# Nanobody mutations against a CSD domain-containing protein

The target is a CSD domain-containing protein from unclassified Candidatus Omnitrophota.

Target sequence: MQVGTISKIFHDGEYGKITTRNGQEAHFHKGCLWNTEFEELKEGQGVEFEIQPSYKGHLAFQIRLYIEEIGI

Starting nanobody, numbered sequentially along the chain: QVQLQESGGGLVQAGGSLRLSCAASERLDSRYVVGWFRQAPGREREFLAQIRWSDGSRYYAESVKDRTTISRDNAKNTVYLEMNNLNADDTGIYFCAANRRRSSNGSYGEDYWGQGTQVTVSS

Every structure here is modeled and every binding outcome is a prediction, with nothing measured.

## Round 1: D55Y/A97W/D111F

Problem: The nanobody's D55 (CDR2) forms a salt bridge with target K30. In CDR3, A97 grazes target W34, while D111 packs against it, hydrogen bonds to it and pairs with target R64. Does D55Y/A97W/D111F compromise predicted recognition?

Solution: Yes, severely, and no reliable pose emerges. Lost charges and crowding are both plausible causes, but these mutations cannot be separated.

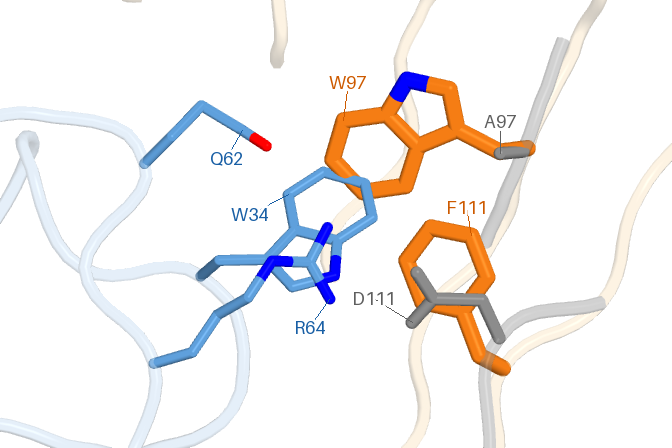
D111F and A97W overlaid on the earlier pose near target W34, Q62 and R64, with old side chains gray, new ones orange and target residues blue. Here and below, any dashes link polar atoms that lie close in one sampled model; the text counts only contacts that most of the models share.

## Round 2: A98M

Problem: A98 in CDR3 only brushes target W34. Which is predicted to bind more tightly, A98M or the working design?

Solution: They look equivalent, so alanine stays. Methionine also just brushes W34, and its length apparently adds nothing useful.

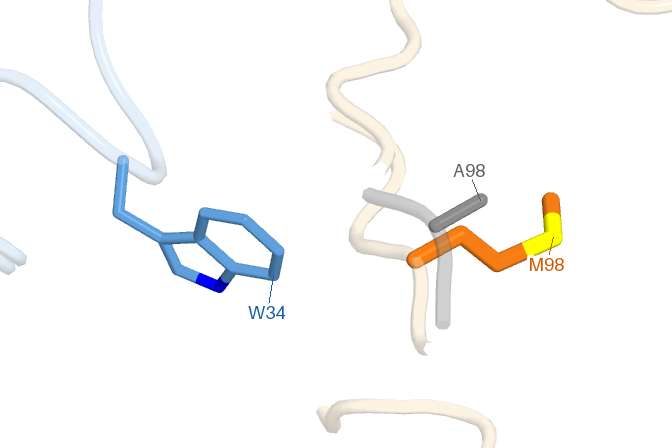
A98M beside target W34.

## Round 3: Q50M/A97P/S107T

Problem: Q50 (CDR2) lies against target W34 and hydrogen bonds to target Q62 and the backbone of G31 and L33. A97 and S107 (CDR3) graze target W34 and N35, respectively. Which way does Q50M/A97P/S107T move predicted binding?

Solution: Downward, with an uncertain pose. Methionine cannot reproduce glutamine's hydrogen bonds, though proline or threonine could also be responsible.

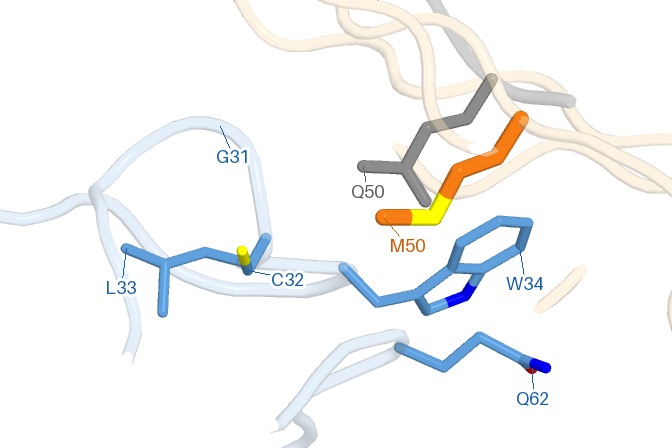
Q50M among target G31, L33, W34 and Q62.

## Round 4: V33I/S57Y/A97L

Problem: V33 (CDR1) rests on target W34, which A97 skims, and S57 (CDR2) lightly touches target G31. Is modeled binding preserved, improved or reduced after V33I/S57Y/A97L?

Solution: Greatly reduced, and the model cannot place the nanobody reliably. All three side chains grow, so crowding is possible, but no single culprit is identified.

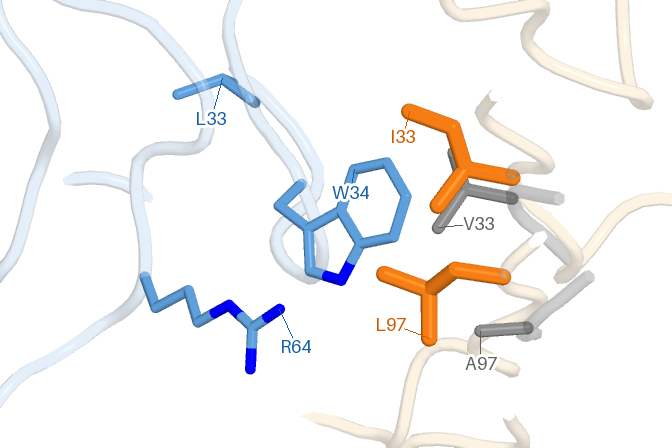
V33I and A97L near target L33, W34 and R64.

## Round 5: R52Y/R101L/S107V

Problem: R52 (CDR2) hydrogen bonds to the backbone of target L33 and W34. R101 (CDR3) lies along target T36 and E37 and forms a salt bridge with E40, while S107 skims target N35. Is R52Y/R101L/S107V a stronger or weaker predicted binder?

Solution: Weaker, it seems. Y52 bonds to the backbone of target K30 and L33, L101 covers target N35 through E37, and V107 makes no lasting contact. Losing the E40 salt bridge and D111's packing on target W34 may outweigh the new contacts.

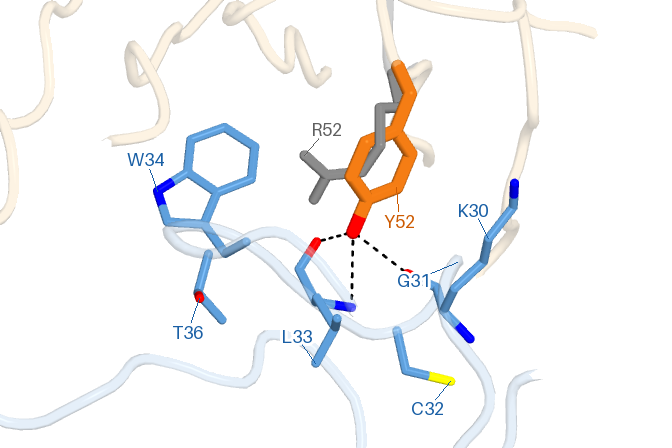
R52Y near target K30, G31, L33 and W34.

## Round 6: R31G/R52I/A97L

Problem: R31 (CDR1) has no consistent partner, R52 bonds to the target backbone at L33 and W34, and A97 grazes W34. Is R31G/R52I/A97L expected to bind worse?

Solution: Yes, far worse, with no dependable pose. Every variant so far that replaces A97 loses ground, which hints at limited room there, although other mutations always come along.

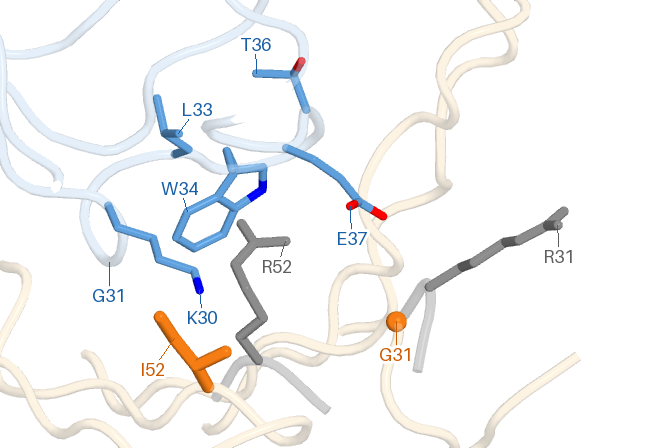
R52I and R31G near target K30, L33, W34 and E37.

## Round 7: D55I

Problem: The nanobody's D55 pairs with target K30. Does D55I harm predicted recognition?

Solution: Yes, badly, leaving the pose unresolved. Isoleucine offers the lysine no countercharge, and its branched, hydrophobic side chain may also suit this loop poorly.

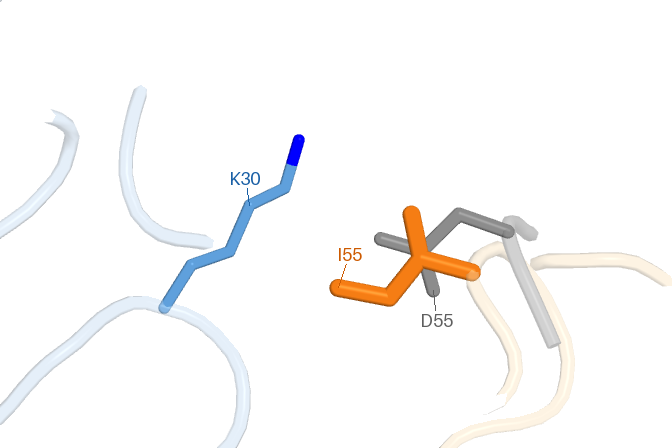
D55I beside target K30.

## Round 8: G35Y

Problem: G35, at the end of CDR1, makes slight contact with target W34. Which should bind more tightly in the model, G35Y or the working design?

Solution: The working design, by a wide margin. The variant finds no convincing pose, perhaps because tyrosine fills space that W34 needs.

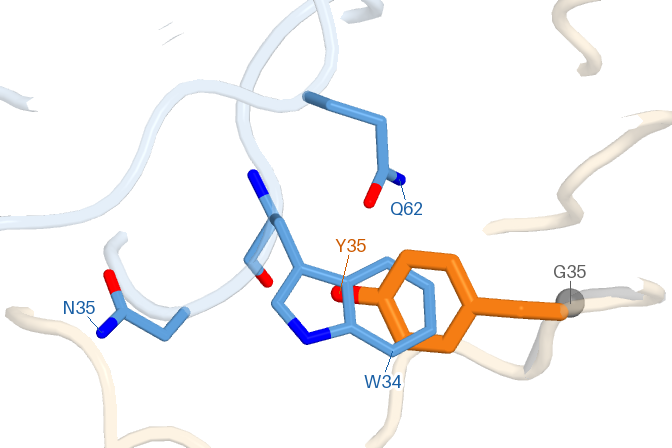
G35Y overlaid on the earlier pose near target W34, N35 and Q62.

## Round 9: Y59R

Problem: Y59 (CDR2) sits against target C32, L59 and F61 and hydrogen bonds to target Q52. In what direction, if any, does Y59R shift computed binding?

Solution: Sharply downward, with no trustworthy pose. A flexible, charged side chain is probably a poor substitute for a ring on this largely hydrophobic patch.

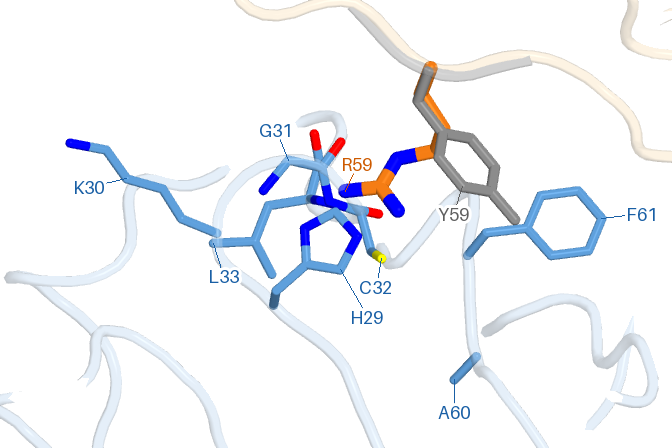
Y59R overlaid on the earlier pose near target H29, G31, C32 and F61.

## Round 10: V33I/G35S/S107A

Problem: The nanobody's V33 packs against target W34, G35 grazes it, and S107 brushes target N35. Does V33I/G35S/S107A preserve, improve or reduce predicted binding?

Solution: It reduces it greatly, and the pose is uncertain. Given G35Y, serine at 35 is a suspect, but this round does not isolate it.

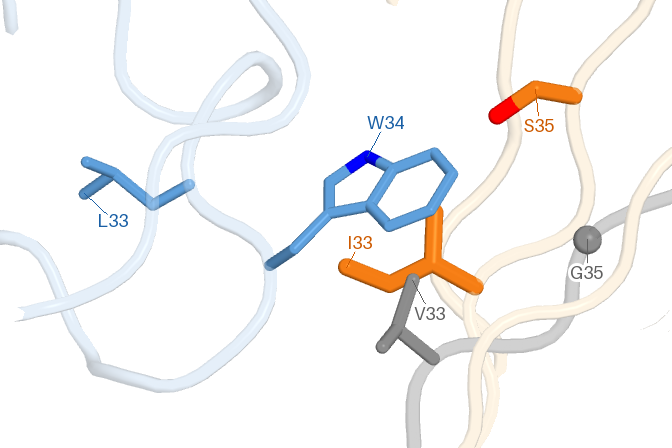
V33I and G35S near target L33 and W34.

## Round 11: V33I

Problem: V33 rests against the ring of target W34. Does V33I alone make a stronger or weaker candidate in the model?

Solution: Stronger, and it becomes the working design. I33 still packs on W34, and its extra carbon may improve the fit, even though framework E62 loses a backbone hydrogen bond to target Q52. The setbacks in rounds 4 and 10 therefore likely involve the accompanying mutations.

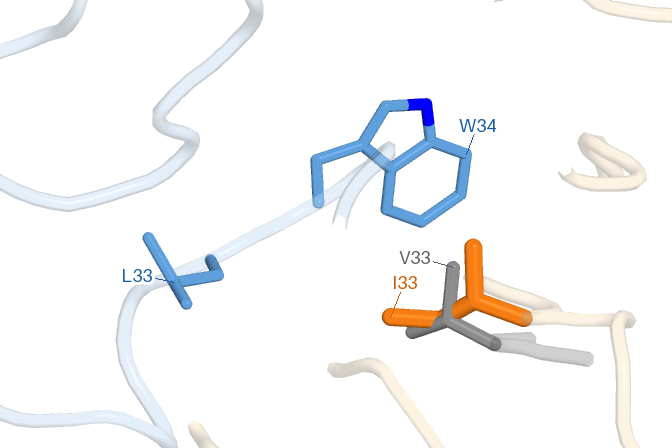
V33I beside target L33 and W34.

## Round 12: Y59F

Problem: In the updated working design, Y59 contacts target H29, G31, C32 and F61. Is Y59F predicted to bind worse?

Solution: No, better, so F59 joins I33 in the working design. It keeps those contacts and adds target L59, while E62 regains its bond to target Q52. Dropping the hydroxyl may let the ring settle more snugly into the hydrophobic patch.

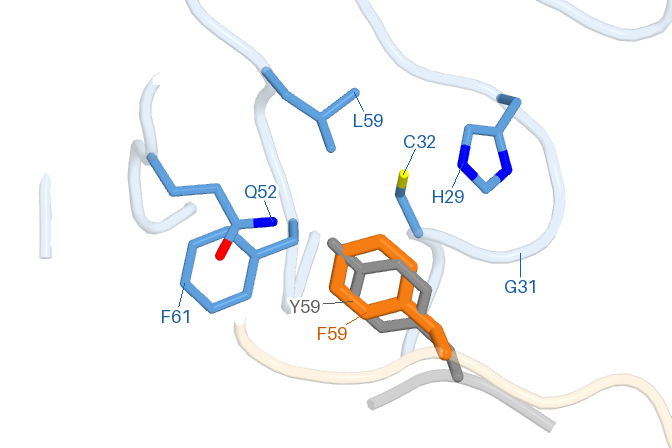
Y59F among target H29, G31, C32, L59 and F61.

## Round 13: I33T

Problem: The nanobody's I33 leans on target W34. Does I33T compromise modeled recognition?

Solution: No, it is about the same, and isoleucine stays. T33 packs on W34 and hydrogen bonds to its backbone, which may compensate for the smaller side chain. A97 gains packing on W34, while F59 and Y108 lose contact with target G31 and N35, respectively.

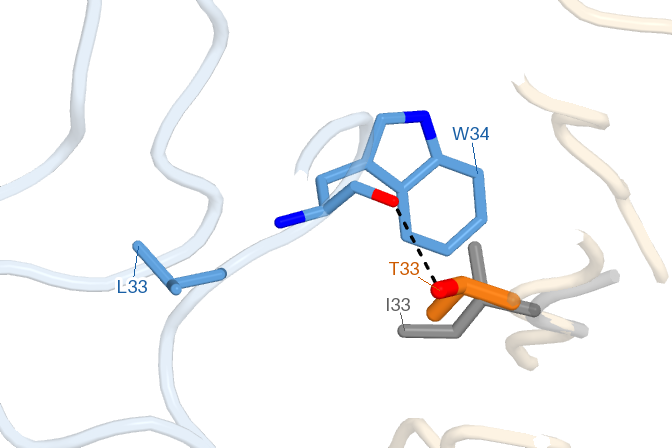
I33T beside target L33 and W34.

## Round 14: F59W

Problem: The nanobody's F59 covers target H29, G31, C32, L59 and F61. Between F59W and the working design, which has the tighter predicted binding?

Solution: The working design. W59 keeps most of the patch but loses H29, and R52 stops packing on target E37. The site seems to fit a plain phenyl ring better than a larger or more polar one.

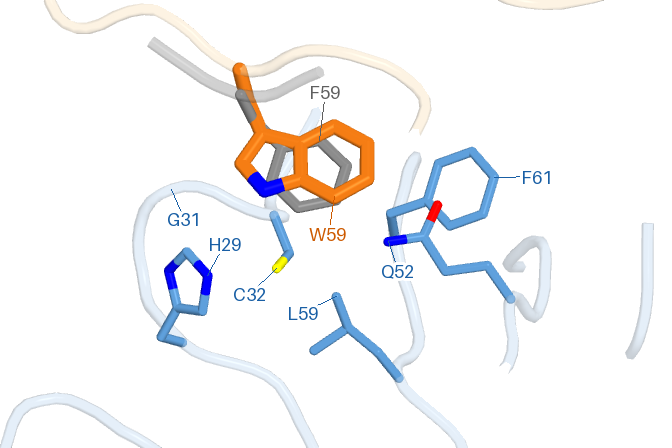
F59W among target H29, G31, C32, L59 and F61.

## Round 15: G109P

Problem: G109 in CDR3 has no regular contact with the target. Which way, if any, does G109P move predicted binding?

Solution: It stays about level, and the working design is unchanged. Proline makes no lasting contact either, and Y108 leaves target N35. The loop apparently tolerates the stiffer residue.

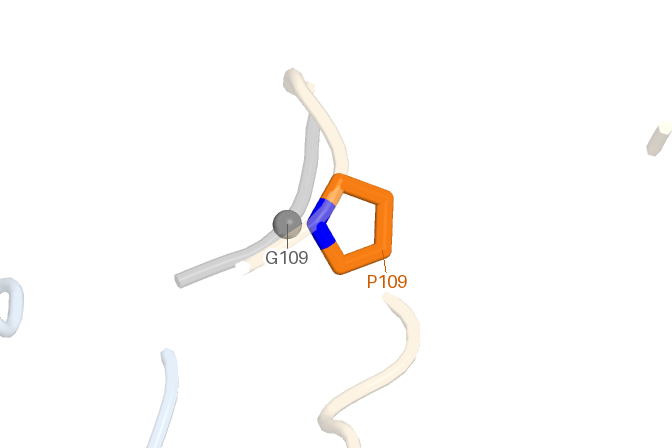
G109P, with no target residue close enough to be drawn.

## Round 16: R101Q/S107I/D111E

Problem: R101 now packs on target T36 and E37 and forms salt bridges with E37 and E40, while S107 has no steady partner. D111 packs against and hydrogen bonds to target W34 and pairs with R64. Is computed binding preserved, improved or reduced by R101Q/S107I/D111E?

Solution: Reduced. Q101 retains only target T36, and I107 finds no partner. E111 keeps the hydrogen bond and salt bridge but loses the packing on W34. Changes at either 101 or 111 could explain the drop.

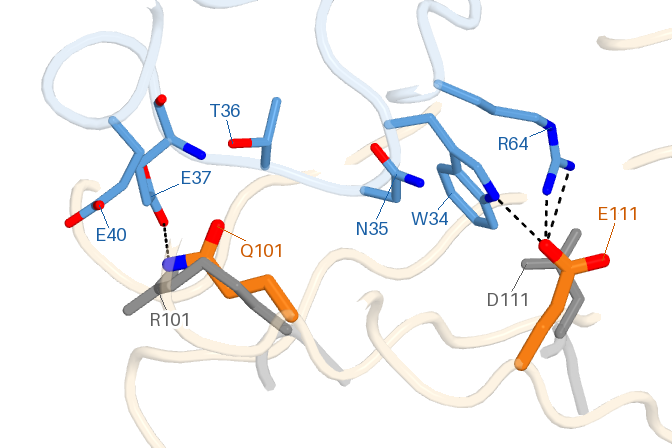
R101Q and D111E near target W34, T36, E37, E40 and R64.

## Round 17: D111G

Problem: The nanobody's D111 engages both W34 and R64 on the target. Is D111G a stronger or weaker prospect in the model?

Solution: Much weaker. Glycine holds neither partner, and gains elsewhere, including A97 packing on W34, do not compensate. This single mutation suggests that the carboxylate is an important anchor.

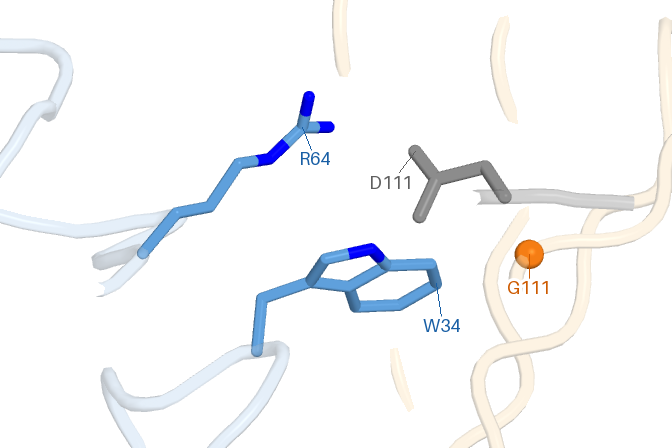
D111G near target W34 and R64.

## Round 18: G35E

Problem: The nanobody's G35 just reaches target W34. Is G35E expected to bind worse?

Solution: Yes, much worse, with no reliable placement. Aromatic and acidic replacements both fare poorly alone, suggesting that the trouble is having a sizable side chain here at all.

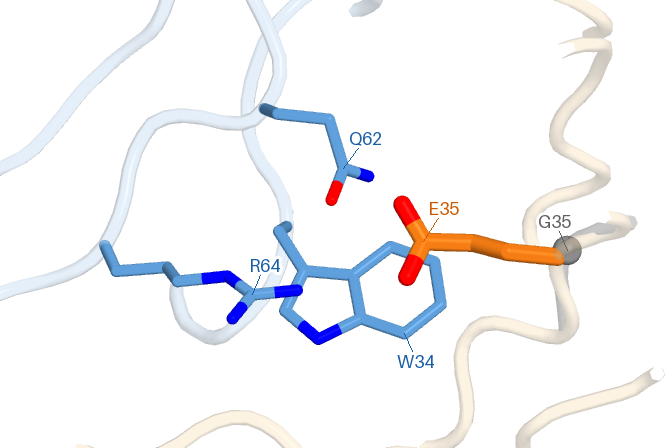
G35E overlaid on the earlier pose near target W34, Q62 and R64.

## Round 19: R52P/D55E/G109P

Problem: R52 now bonds to the backbone of target L33 and T36, and both packs against and forms a salt bridge with target E37. D55 only grazes target K30, and G109 has no steady partner. Does R52P/D55E/G109P compromise predicted recognition?

Solution: No, it improves, and all three mutations are kept. None of the new residues holds a steady target contact. R101 gains packing on target N35 but loses its salt bridge with E40, and Y108 leaves N35.

These contacts do not explain the gain, though a better-shaped CDR2 is one possibility. G109P alone changes little, which points to R52P, D55E or the combination.

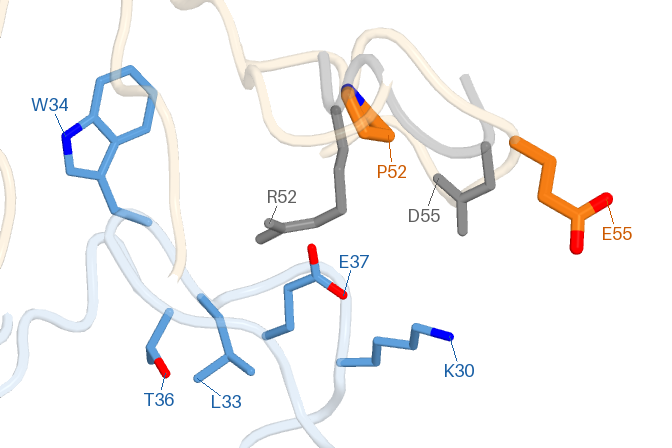
R52P and D55E near target K30, L33, W34 and E37.

## The resulting design

The best design carries V33I/R52P/D55E/Y59F/G109P. It is predicted to bind far better than the starting nanobody, with a confidently modeled interface.

Final sequence: QVQLQESGGGLVQAGGSLRLSCAASERLDSRYIVGWFRQAPGREREFLAQIPWSEGSRFYAESVKDRTTISRDNAKNTVYLEMNNLNADDTGIYFCAANRRRSSNGSYPEDYWGQGTQVTVSS

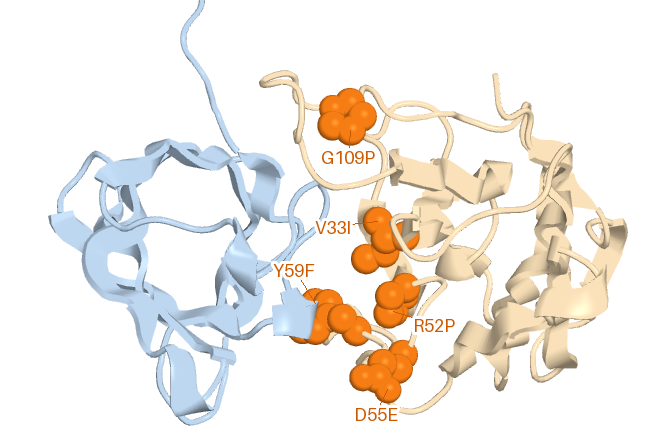
The final complex, with the target pale blue, the nanobody pale orange and side chains that differ from the start as orange spheres.

## What this target wants from a binder

The predictions favor a close fit around target W34, which the nanobody surrounds with I33, Q50, N99, R101 and D111. Isoleucine beats valine at 33, and threonine does about as well as isoleucine. Aspartate suits 111, where it hydrogen bonds to W34 and pairs with target R64. Q50 adds hydrogen bonds to the target backbone and Q62, while R101 lies along target W34 through E37. Both look worth keeping, though neither is tested alone.

On the target patch of H29, G31, C32, L59 and F61, the models favor phenylalanine at nanobody position 59 over tyrosine, tryptophan or arginine. Framework F47 packs on target F61 and Q62, F37 on Q62 and E62 on Q52, while Y108 reaches target L65 and I67. These supporting positions are never mutated.

The predictions argue against replacing the nanobody's G35, stripping the side chain from 111 or making 55 hydrophobic, and more tentatively against replacing A97. They leave more freedom at 98 and 109, and they accept proline at 52 alongside E55 and P109, even at the cost of arginine's contacts.